The target is the calcium-mediated lectin domain-containing protein from Pseudomonadota.

Target sequence: MPNPINVNISVTQPNVTLYIMVDTFAAYTQQATIQCPNQQTLTANGNGEGKRIGFWTYPISTPGIYSFQCLIQYNDGSGFKPSQAVASGAFSTLSLNQTVVFSEDAGDSDMNDCFVTFMWFASGVTPK

Starting binder sequence: QISLKKVLKLFIELVKEMEKDEKKAEAFKILKENMKALVSKLLKEVKKAAKDDDDDDDDDDLEKILKLEAWIKLIYVNIKNFKQIVEFFLKQ

Modelled complex:
């Protein structure tokens, strides 16, 4: 499984807000590093069971394909190591579009999980 | 420890909170409808993961169990996603 993993977000409408969230279900410290198309780097670091460690908005003016690169790592006490990562296809329901990156520690029975969620809504659901 | 029962209770509680707020009723209606549709879709994935364990060649492997737990955790994460967006809208 590639890590960093490339996530392509296809936006079909102008002027949407992309919501980006990172959550953990892990005792080991998780680090998510997200390289955005606008050259920004978003970084989240933390651990915990059902814990939100990152939340961002990314405004998108023009329809298109927006490529994010996600590096997800964990630290078991001996430094950061890459997790196994897989990206979902886009989930579309009503006006919501969502893509999720799942990650797991390599080969451990421990629940060292980190989730990255990308979601946006079709026109009419945009906070100002 | 995240159980499906606990996750669904949190889902119902958030739906009720959105239904009580009249100041942002239009935005919350859209969020509520989308959350219900997404949770329903994800519950189908949970059922598929559980059903595959029942029908296969006595497959008790850990990977299927972890896949089921990942789907349950994703529902939990999404309830938090919608809660975060509700709170974000309330600040506007």
């Amino acid at each position: 499984m590639p890590n960093p993993i490339n996530v392509n977000i296809s936006v079909t409408q102008p002027n949407v807000t992309l919501y980006i969230m990172v959550d953990t279900f892990a005792a080991y410290t998780q680090q998510a590093t997200i390289q955005c198309p606008n050259q920004q780097t978003l970084t989240a670091n933390g651990n915990g069971e059902g814990k939100r460690i990152g939340f961002w908005t990314y405004p998108i003016s023009t329809p298109g394909i927006y490529s994010f690169q996600c590096l997800i790592q964990y630290n078991d006490g001996s430094g950061f190591k890459p997790s196994q990562a897989v990206a979902s296809g886009a989930f579309s329901t009503l006006s919501l579009n969502q893509t999720v990156v799942f990650s797991e520690d390599a080969g451990d029975s421990d629940m060292n999980d980190c989730f990255v969620t990308f979601m946006w809504f079709a026109s009419g659901v945009t906070p100002k | 420890q995240i159980s499906l029962k606990k996750v669904l209770k949190l889902f119902i509680e958030l739906v009720k909170e959105m239904e009580k707020d009249e100041k942002k009723a239009e935005a919350f209606k859209i969020l509520k409808e989308n959350m219900k549709a997404l949770v329903s879709k994800l519950l189908k994935e949970v059922k598929k993961a559980a059903k595959d364990d029942d029908d296969d060649d006595d497959d008790d492997d850990l990977e299927k169990i972890l896949k089921l737990e990942a789907w349950i955790k994703l529902i939990y994460v999404n309830i938090k996603n919608f809660k975060q967006i509700v709170e974000f809208f309330l600040k506007q």

Binding was never measured; all structures and outcomes described here were computed predictions.

## Trial 1

Predicted affinity (Leu38Tyr, Gln84Phe): a decline from the starting design. Binder residue 38 kept its contact with target Leu96 and added Phe91 and a hydrogen bond to Gln98. Phe84 still lay against target Phe55 but could not hydrogen-bond to Arg52, a loss that may have outweighed those gains. Neither edit was kept.

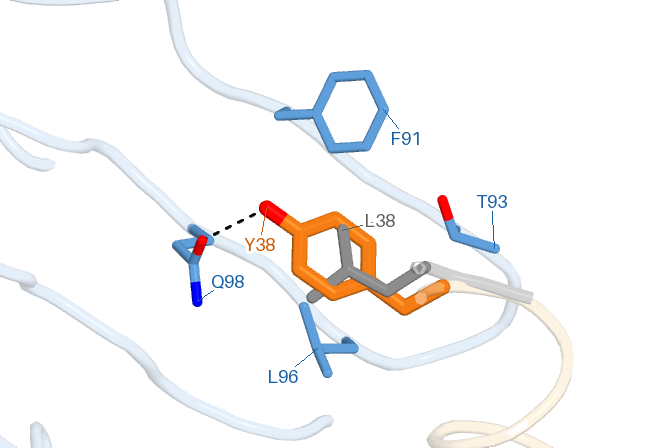
Leu38Tyr near target Phe91, Leu96 and Gln98, with the old side chain gray, the new one orange and target residues blue. The close-ups each come from a single predicted structure, whose polar contacts are dashed; only those that persist from model to model count as bonds in the text.

## Trial 2

Val77Asp, Gln84Asp, Phe88Leu and Phe89Ile together appeared highly detrimental to predicted binding and were discarded. Binder Asp84 formed a salt bridge with target Arg52, but Asp77 placed a negative charge beside target Asp23, probably causing repulsion. The smaller side chains at 88 and 89 also reached less of the target, losing Thr57 and Val125.

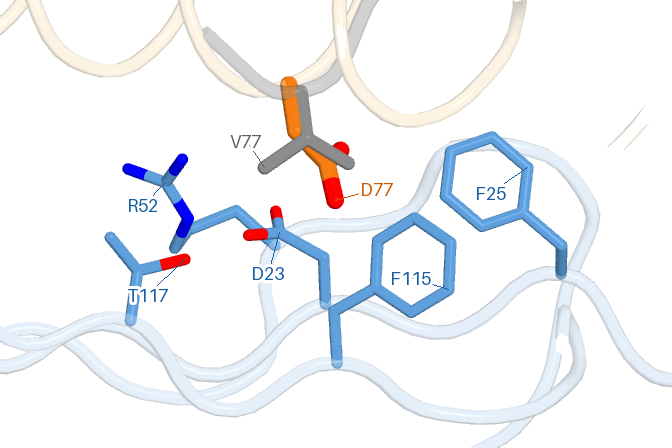
Val77Asp near target Asp23, Phe25 and Phe115.

## Trial 3

Lys80Arg and Asn81Gln appeared to impair modelled binding and were dropped. Both binder positions kept their hydrogen bonds, to the target Gly50 backbone and Arg52 respectively. Residue 80 no longer rested against Arg52, and binder Ile85 lost target Tyr19, hinting that the longer side chains disturbed the local fit.

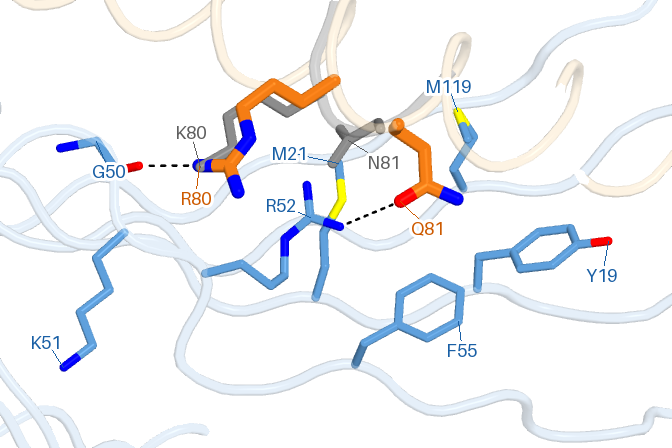
Asn81Gln and Lys80Arg near target Met21, Gly50, Arg52 and Met119.

## Trial 4

With Glu33Gln, Asn34Arg, Phe82Leu and Gln84Asn, predicted binding came out weaker than for the starting design, which was retained. Binder Asn34 had hydrogen-bonded to target Ser95 and Leu96; arginine bonded only to the Leu94 backbone. Leu82 lost the phenylalanine's hydrophobic contacts with target Leu96, Met119 and Phe121, and the shorter Asn84 missed Arg52. Any of these losses could have contributed.

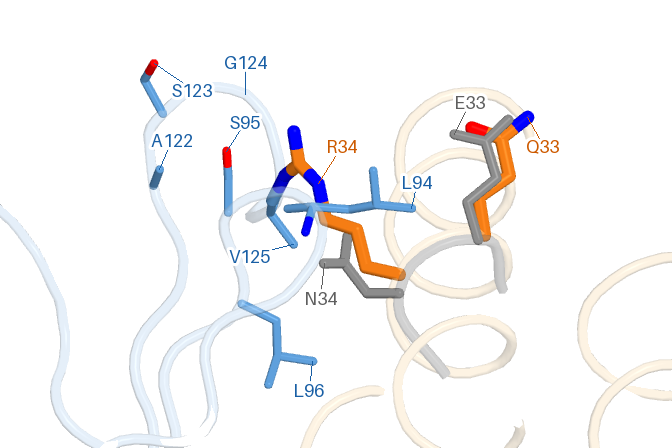
Asn34Arg and Glu33Gln near target Leu94, Ser95, Leu96 and Val125.

## Trial 5

Predicted affinity (Leu38Tyr, Glu69Trp, Tyr76Asn, Asn81Glu): a steep decline from the starting design. The variant, which was discarded, could not be placed reliably on the target, so its contacts offered no explanation. Removing the binder's Tyr76 ring from target Phe25, or introducing a charge near Met21 and Met119, might have been costly.

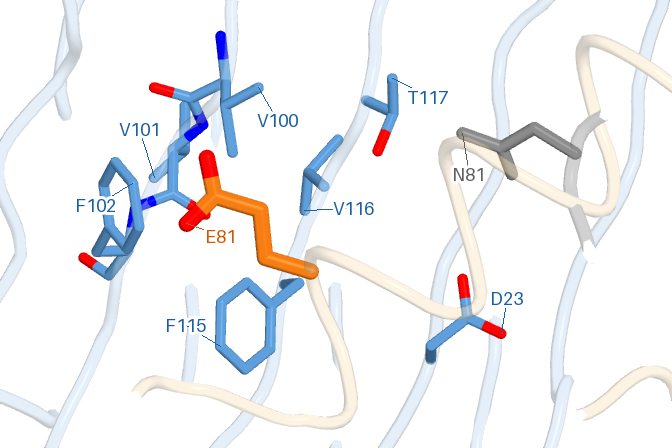
Asn81Glu, laid onto the earlier design's pose, with target Asp23, Val100, Phe115 and Thr117.

## Trial 6

Lys73Arg, Asn81Asp, Ile85Gly and Gln92Glu appeared very damaging to computed binding and were not kept. Binder residue 73 traded its salt bridge with target Asp113 for a hydrogen bond to the Phe25 backbone. Asp81 paired with target Arg52 but left Met21, and Glu92 let go of Pro127. Gly85 gave up packing against target Tyr19, Met119 and Phe121, and glycine also tends to destabilize helices.

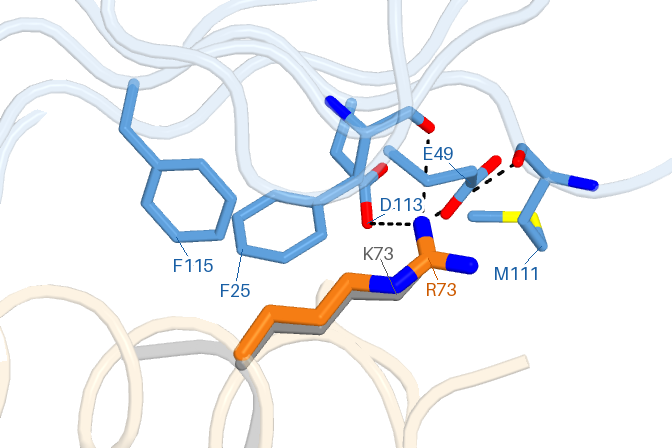
Lys73Arg near target Phe25, Asp113 and Phe115.

## Trial 7

Ile2Val, Asn78Ile, Asn81Gln and Phe82Tyr appeared to impair predicted binding severely and were rejected. Binder residues 2 and 82 kept their partners, but 78 and 81 lost their hydrogen bonds to target Gln98 and Arg52. Unpaired polar groups, perhaps including the new tyrosine hydroxyl in hydrophobic surroundings, could account for the drop.

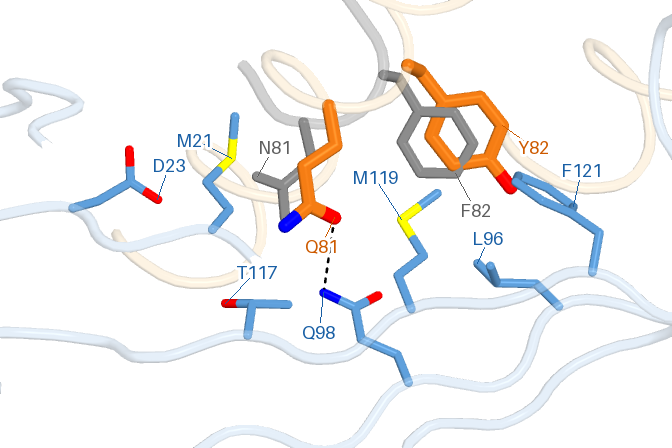
Asn81Gln and Phe82Tyr near target Met21, Leu96, Met119 and Phe121.

## Trial 8

With Ala37Val and Leu74Ile, modelled binding came out about equal to that of the starting design, which remained in place. Binder Val37 met target Thr93 and Leu94 as alanine had. Ile74 held target Phe102 while losing Val100 and Phe115, suggesting some latitude in how this hydrophobic patch was covered.

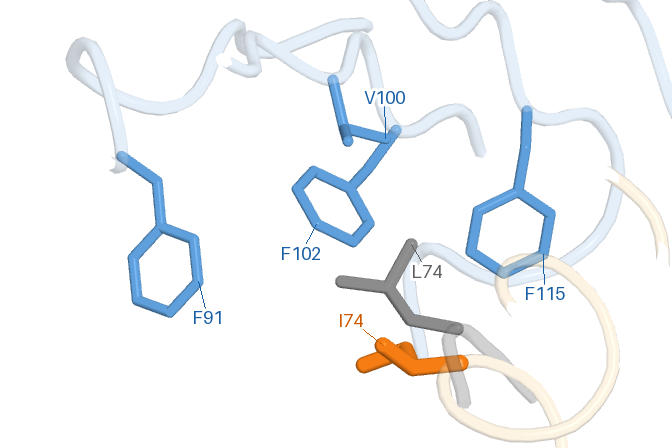
Leu74Ile near target Val100, Phe102 and Phe115.

## Trial 9

Predicted affinity (Glu33Asp, Phe88Tyr): an improvement over the starting design. Binder residue 33 only grazed target Leu94 in either form. Residue 88 kept target Thr57 and exchanged Pro127 for Tyr19, while binder Val77 gained target Phe115. Better packing may have helped, though neither edit was tested alone. Both were carried forward in what became the best design so far.

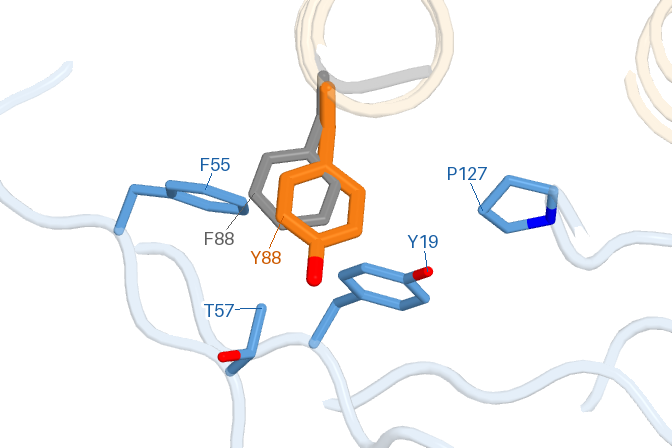
Phe88Tyr near target Tyr19, Thr57 and Pro127.

## Trial 10

Asp61Lys and Lys80Asn appeared inconsequential for predicted binding and were not adopted. Binder residue 61 had no lasting contact with either charge. Asn80 gave up a salt bridge to target Asp23 and a hydrogen bond to the Gly50 backbone, so these interactions apparently contributed little, as is common when water competes for them.

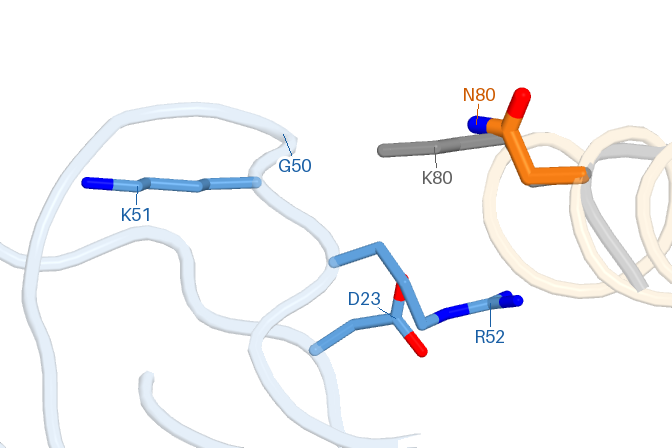
Lys80Asn near target Asp23, Gly50 and Arg52.

## Trial 11

Tyr76Phe, Lys80Tyr, Asn81Lys and Gln84Glu appeared to weaken computed binding greatly and were discarded. Binder Phe76 kept its contacts, Tyr80 retained only target Arg52, and Glu84 formed a salt bridge with that arginine. Lys81 hydrogen-bonded to target Gln98 and Thr117 instead of Arg52, but confining its charge beside Met21 and Met119 may have cost more than those bonds returned.

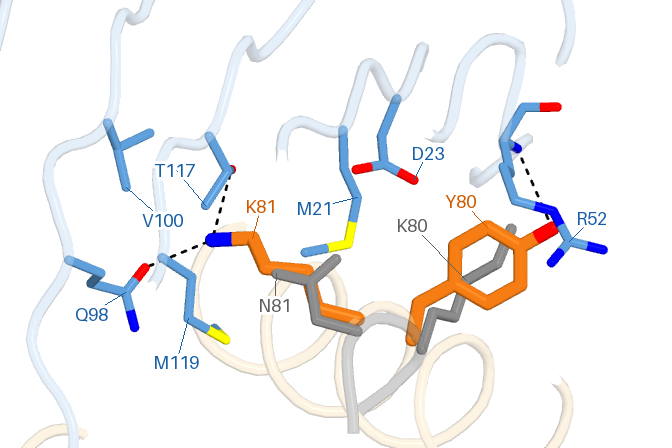
Asn81Lys and Lys80Tyr near target Met21, Arg52, Gln98, Thr117 and Met119.

## Trial 12

With Ile2Met and Ile30Asn, predicted binding came out level with the best design so far, which was retained. Binder Met2 still touched target Phe25, and Asn30 stayed against Val125 while adding a hydrogen bond to the Gly124 backbone. Binder Asn34 lost bonds to target Thr93 and Ser95, possibly offsetting that gain.

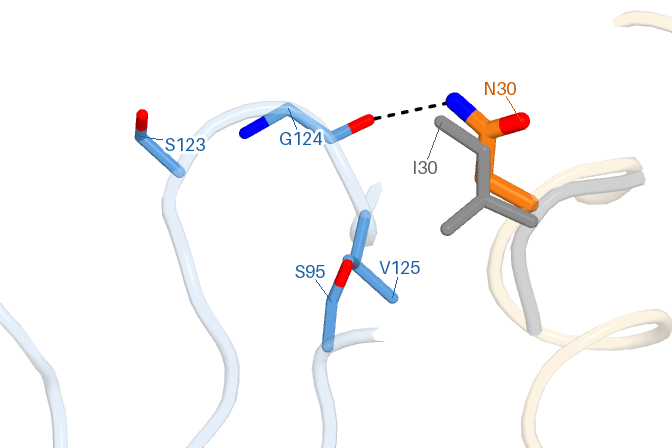
Ile30Asn near target Ser95, Gly124 and Val125.

## Trial 13

Predicted affinity (Lys80Leu, Tyr88Phe): no real departure from the best design so far. Binder Leu80 made only glancing contact, again suggesting that the lysine was dispensable. Phe88 kept target Tyr19 and Thr57 and added Phe55, so the tyrosine hydroxyl seemed unnecessary, leaving the cause of the gain in trial 9 uncertain. Neither edit was kept.

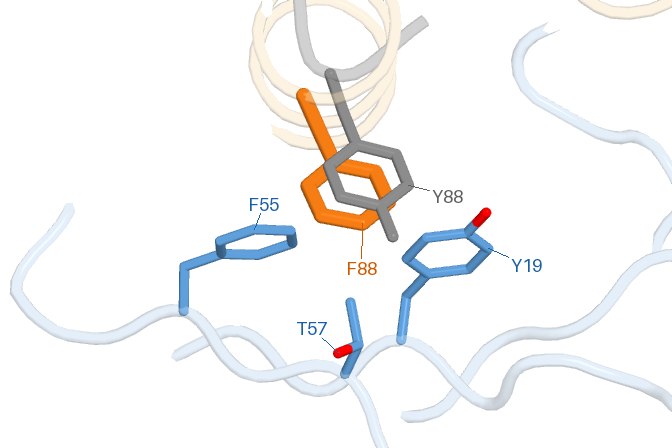
Tyr88Phe near target Tyr19, Phe55 and Thr57.

## Trial 14

Phe89Trp and Gln92Leu appeared neutral for modelled binding and were not adopted. The larger binder Trp89 kept target Val125, Thr126 and Pro127, reached Phe121 and hydrogen-bonded to Tyr19. Leu92 loosened its hold on target Pro127, and binder Ala37 lost target Leu94, so gains and losses may have balanced.

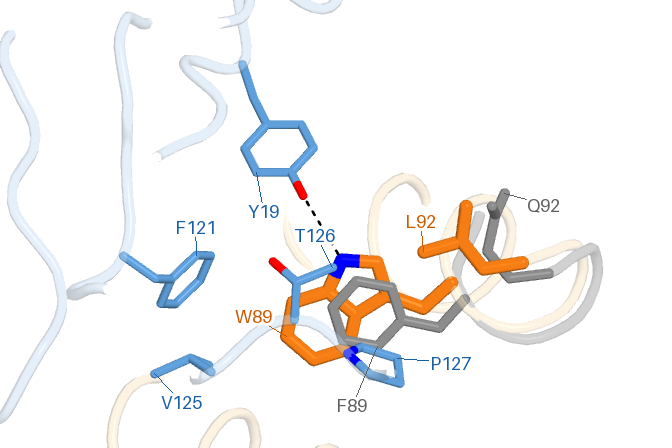
Phe89Trp and Gln92Leu near target Tyr19, Phe121, Val125 and Pro127.

## Trial 15

Ala27Gln, Lys41Tyr, Ala70Phe and Lys80Gln appeared to improve predicted binding over the best design so far, and all were carried forward. Binder Tyr41 exchanged a hydrogen bond to the target Ser92 backbone for packing against Phe91. Phe70 reached target Phe102, which alanine had not. Gln27 made no stable contact, and Gln80 shed the lysine's polar interactions. The added aromatic pairings were the likeliest source of the gain, although neither was isolated.

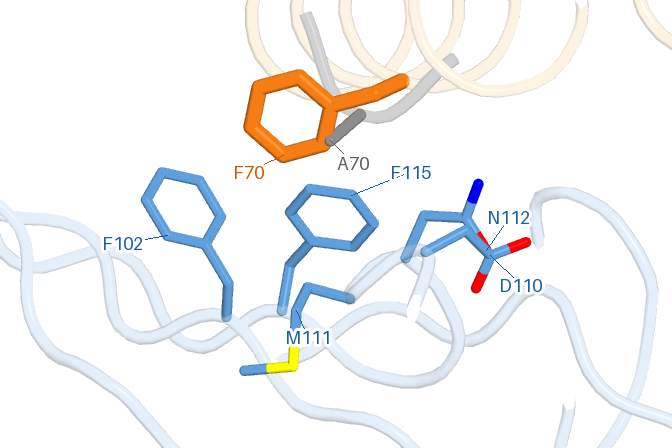
Ala70Phe near target Phe102, Asn112 and Phe115.

## Trial 16

With Gln84Thr and Phe89Leu, computed binding came out about equal to that of the best design so far, which stood. Binder Thr84 preserved both the hydrogen bond to target Arg52 and the contact with Phe55. Leu89 held target Pro127 but lost Val125, perhaps compensated by new bonds from binder Gln27 to the target backbone at Gly124 and Thr126.

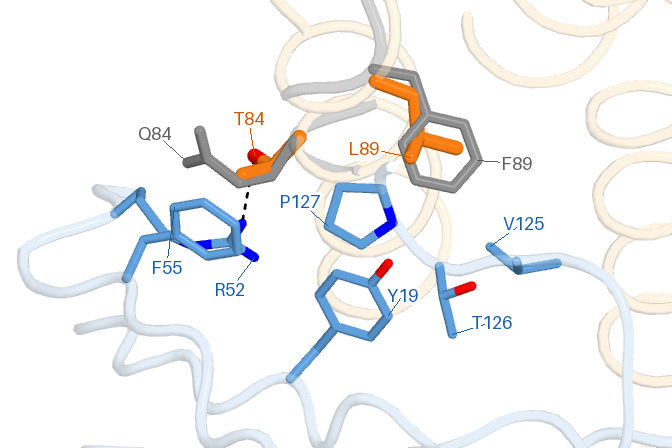
Phe89Leu and Gln84Thr near target Arg52, Phe55, Val125 and Pro127.

## Trial 17

Predicted affinity (Lys6Thr, Tyr76Leu): essentially unchanged from the best design so far. Binder residue 6 made no persistent contact before or after. Leu76 lost the contact and backbone hydrogen bond with target Gly50 but still covered Phe25, suggesting that a hydrophobic side chain sufficed there. Neither edit was retained.

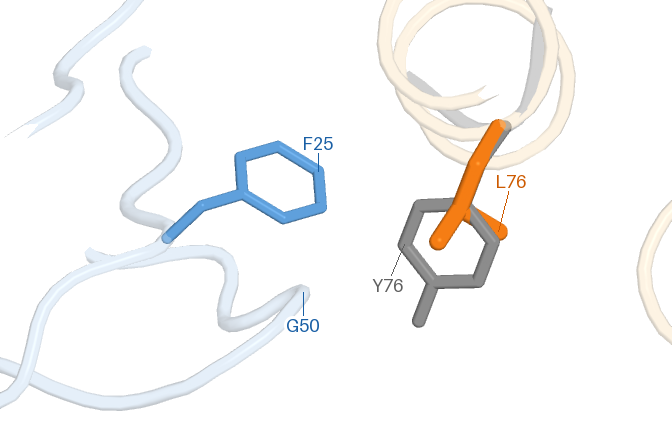
Tyr76Leu near target Phe25 and Gly50.

## Trial 18

Leu66Lys, Asn78Thr, Gln84Thr and Phe89Leu appeared inconsequential for predicted binding and were set aside. Binder residues 84 and 89 behaved as in trial 16. Thr78 lost the hydrogen bond to target Gln98, while Lys66 gained one to the Asp108 backbone and lay against Asp110. The Gln98 bond thus seemed either minor or replaceable.

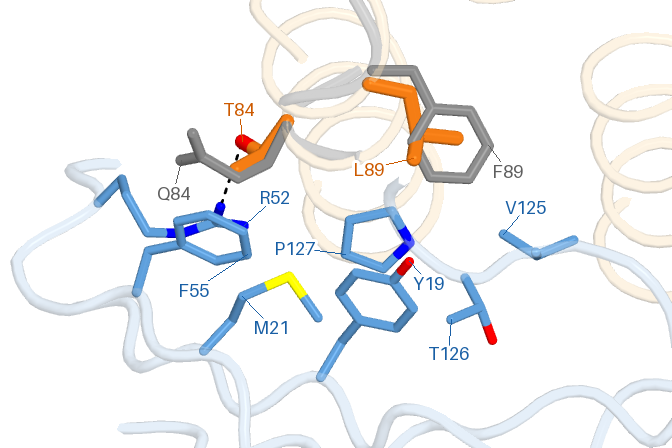
Gln84Thr and Phe89Leu near target Arg52, Phe55, Val125 and Pro127.

## Trial 19

Asn34Asp, Phe70Leu, Leu74Gly and Phe82Leu appeared to impair modelled binding sharply and were rejected. Binder Asp34 hydrogen-bonded extensively along target Thr93 to Leu96 but lost Phe121, and Leu70 still reached Phe102. Gly74 removed packing against target Phe102 and Phe115, and Leu82 lost Met119. Thinner hydrophobic coverage, with a glycine in the helix, plausibly explained the decline.

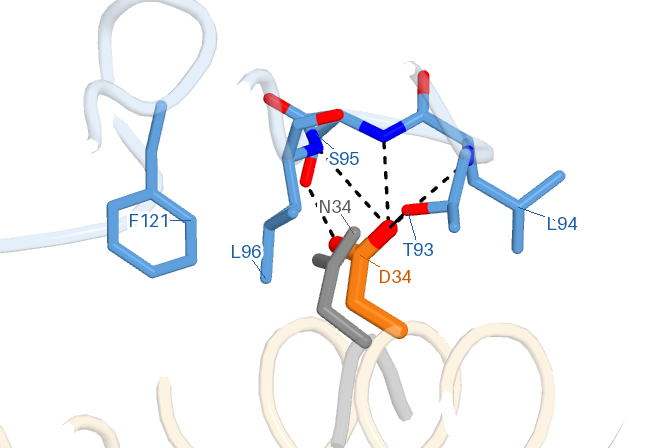
Asn34Asp near target Thr93, Leu94, Ser95, Leu96 and Phe121.

## Final design and target preferences

The best design overall came from trial 15 and carried Ala27Gln, Glu33Asp, Lys41Tyr, Ala70Phe, Lys80Gln and Phe88Tyr. It was predicted to bind better than the starting design, with a confidently modelled interface.

Final binder sequence: QISLKKVLKLFIELVKEMEKDEKKAEQFKILKDNMKALVSYLLKEVKKAAKDDDDDDDDDDLEKILKLEFWIKLIYVNIQNFKQIVEYFLKQ

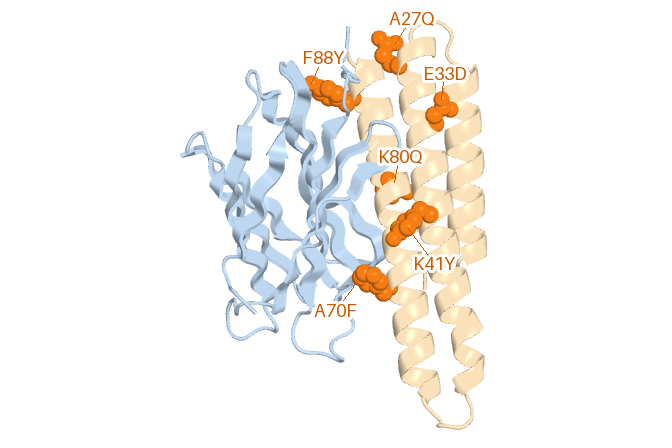
The final complex, with the target pale blue, the binder pale orange and side chains differing from the start as orange spheres.

The predictions favored broad hydrophobic coverage of the target's strands by the binder's second and third helices. Binder Leu74, Val77, Phe82 and Ile85 covered target Phe25, Phe102, Phe115, Met119 and Phe121. Aromatic side chains at binder 41 and 70, facing target Phe91 and Phe102, accompanied improvement, and either phenylalanine or tyrosine suited 88.

Among the binder's polar positions, the predictions favored asparagine at 34, bonding to target Ser95 and Leu96, and at 81, bonding to Arg52. Every replacement of these or of Phe82 fared worse, though always alongside other edits. Glutamine or threonine at 84 supplied another bond to target Arg52. Binder positions 2, 30, 76, 80 and 89 were more permissive.

The predictions argued against glycine at binder 74 or 85, a charge at 81, and an acidic residue at 77 beside target Asp23. New salt bridges to target Arg52 never rescued a design that carried such edits.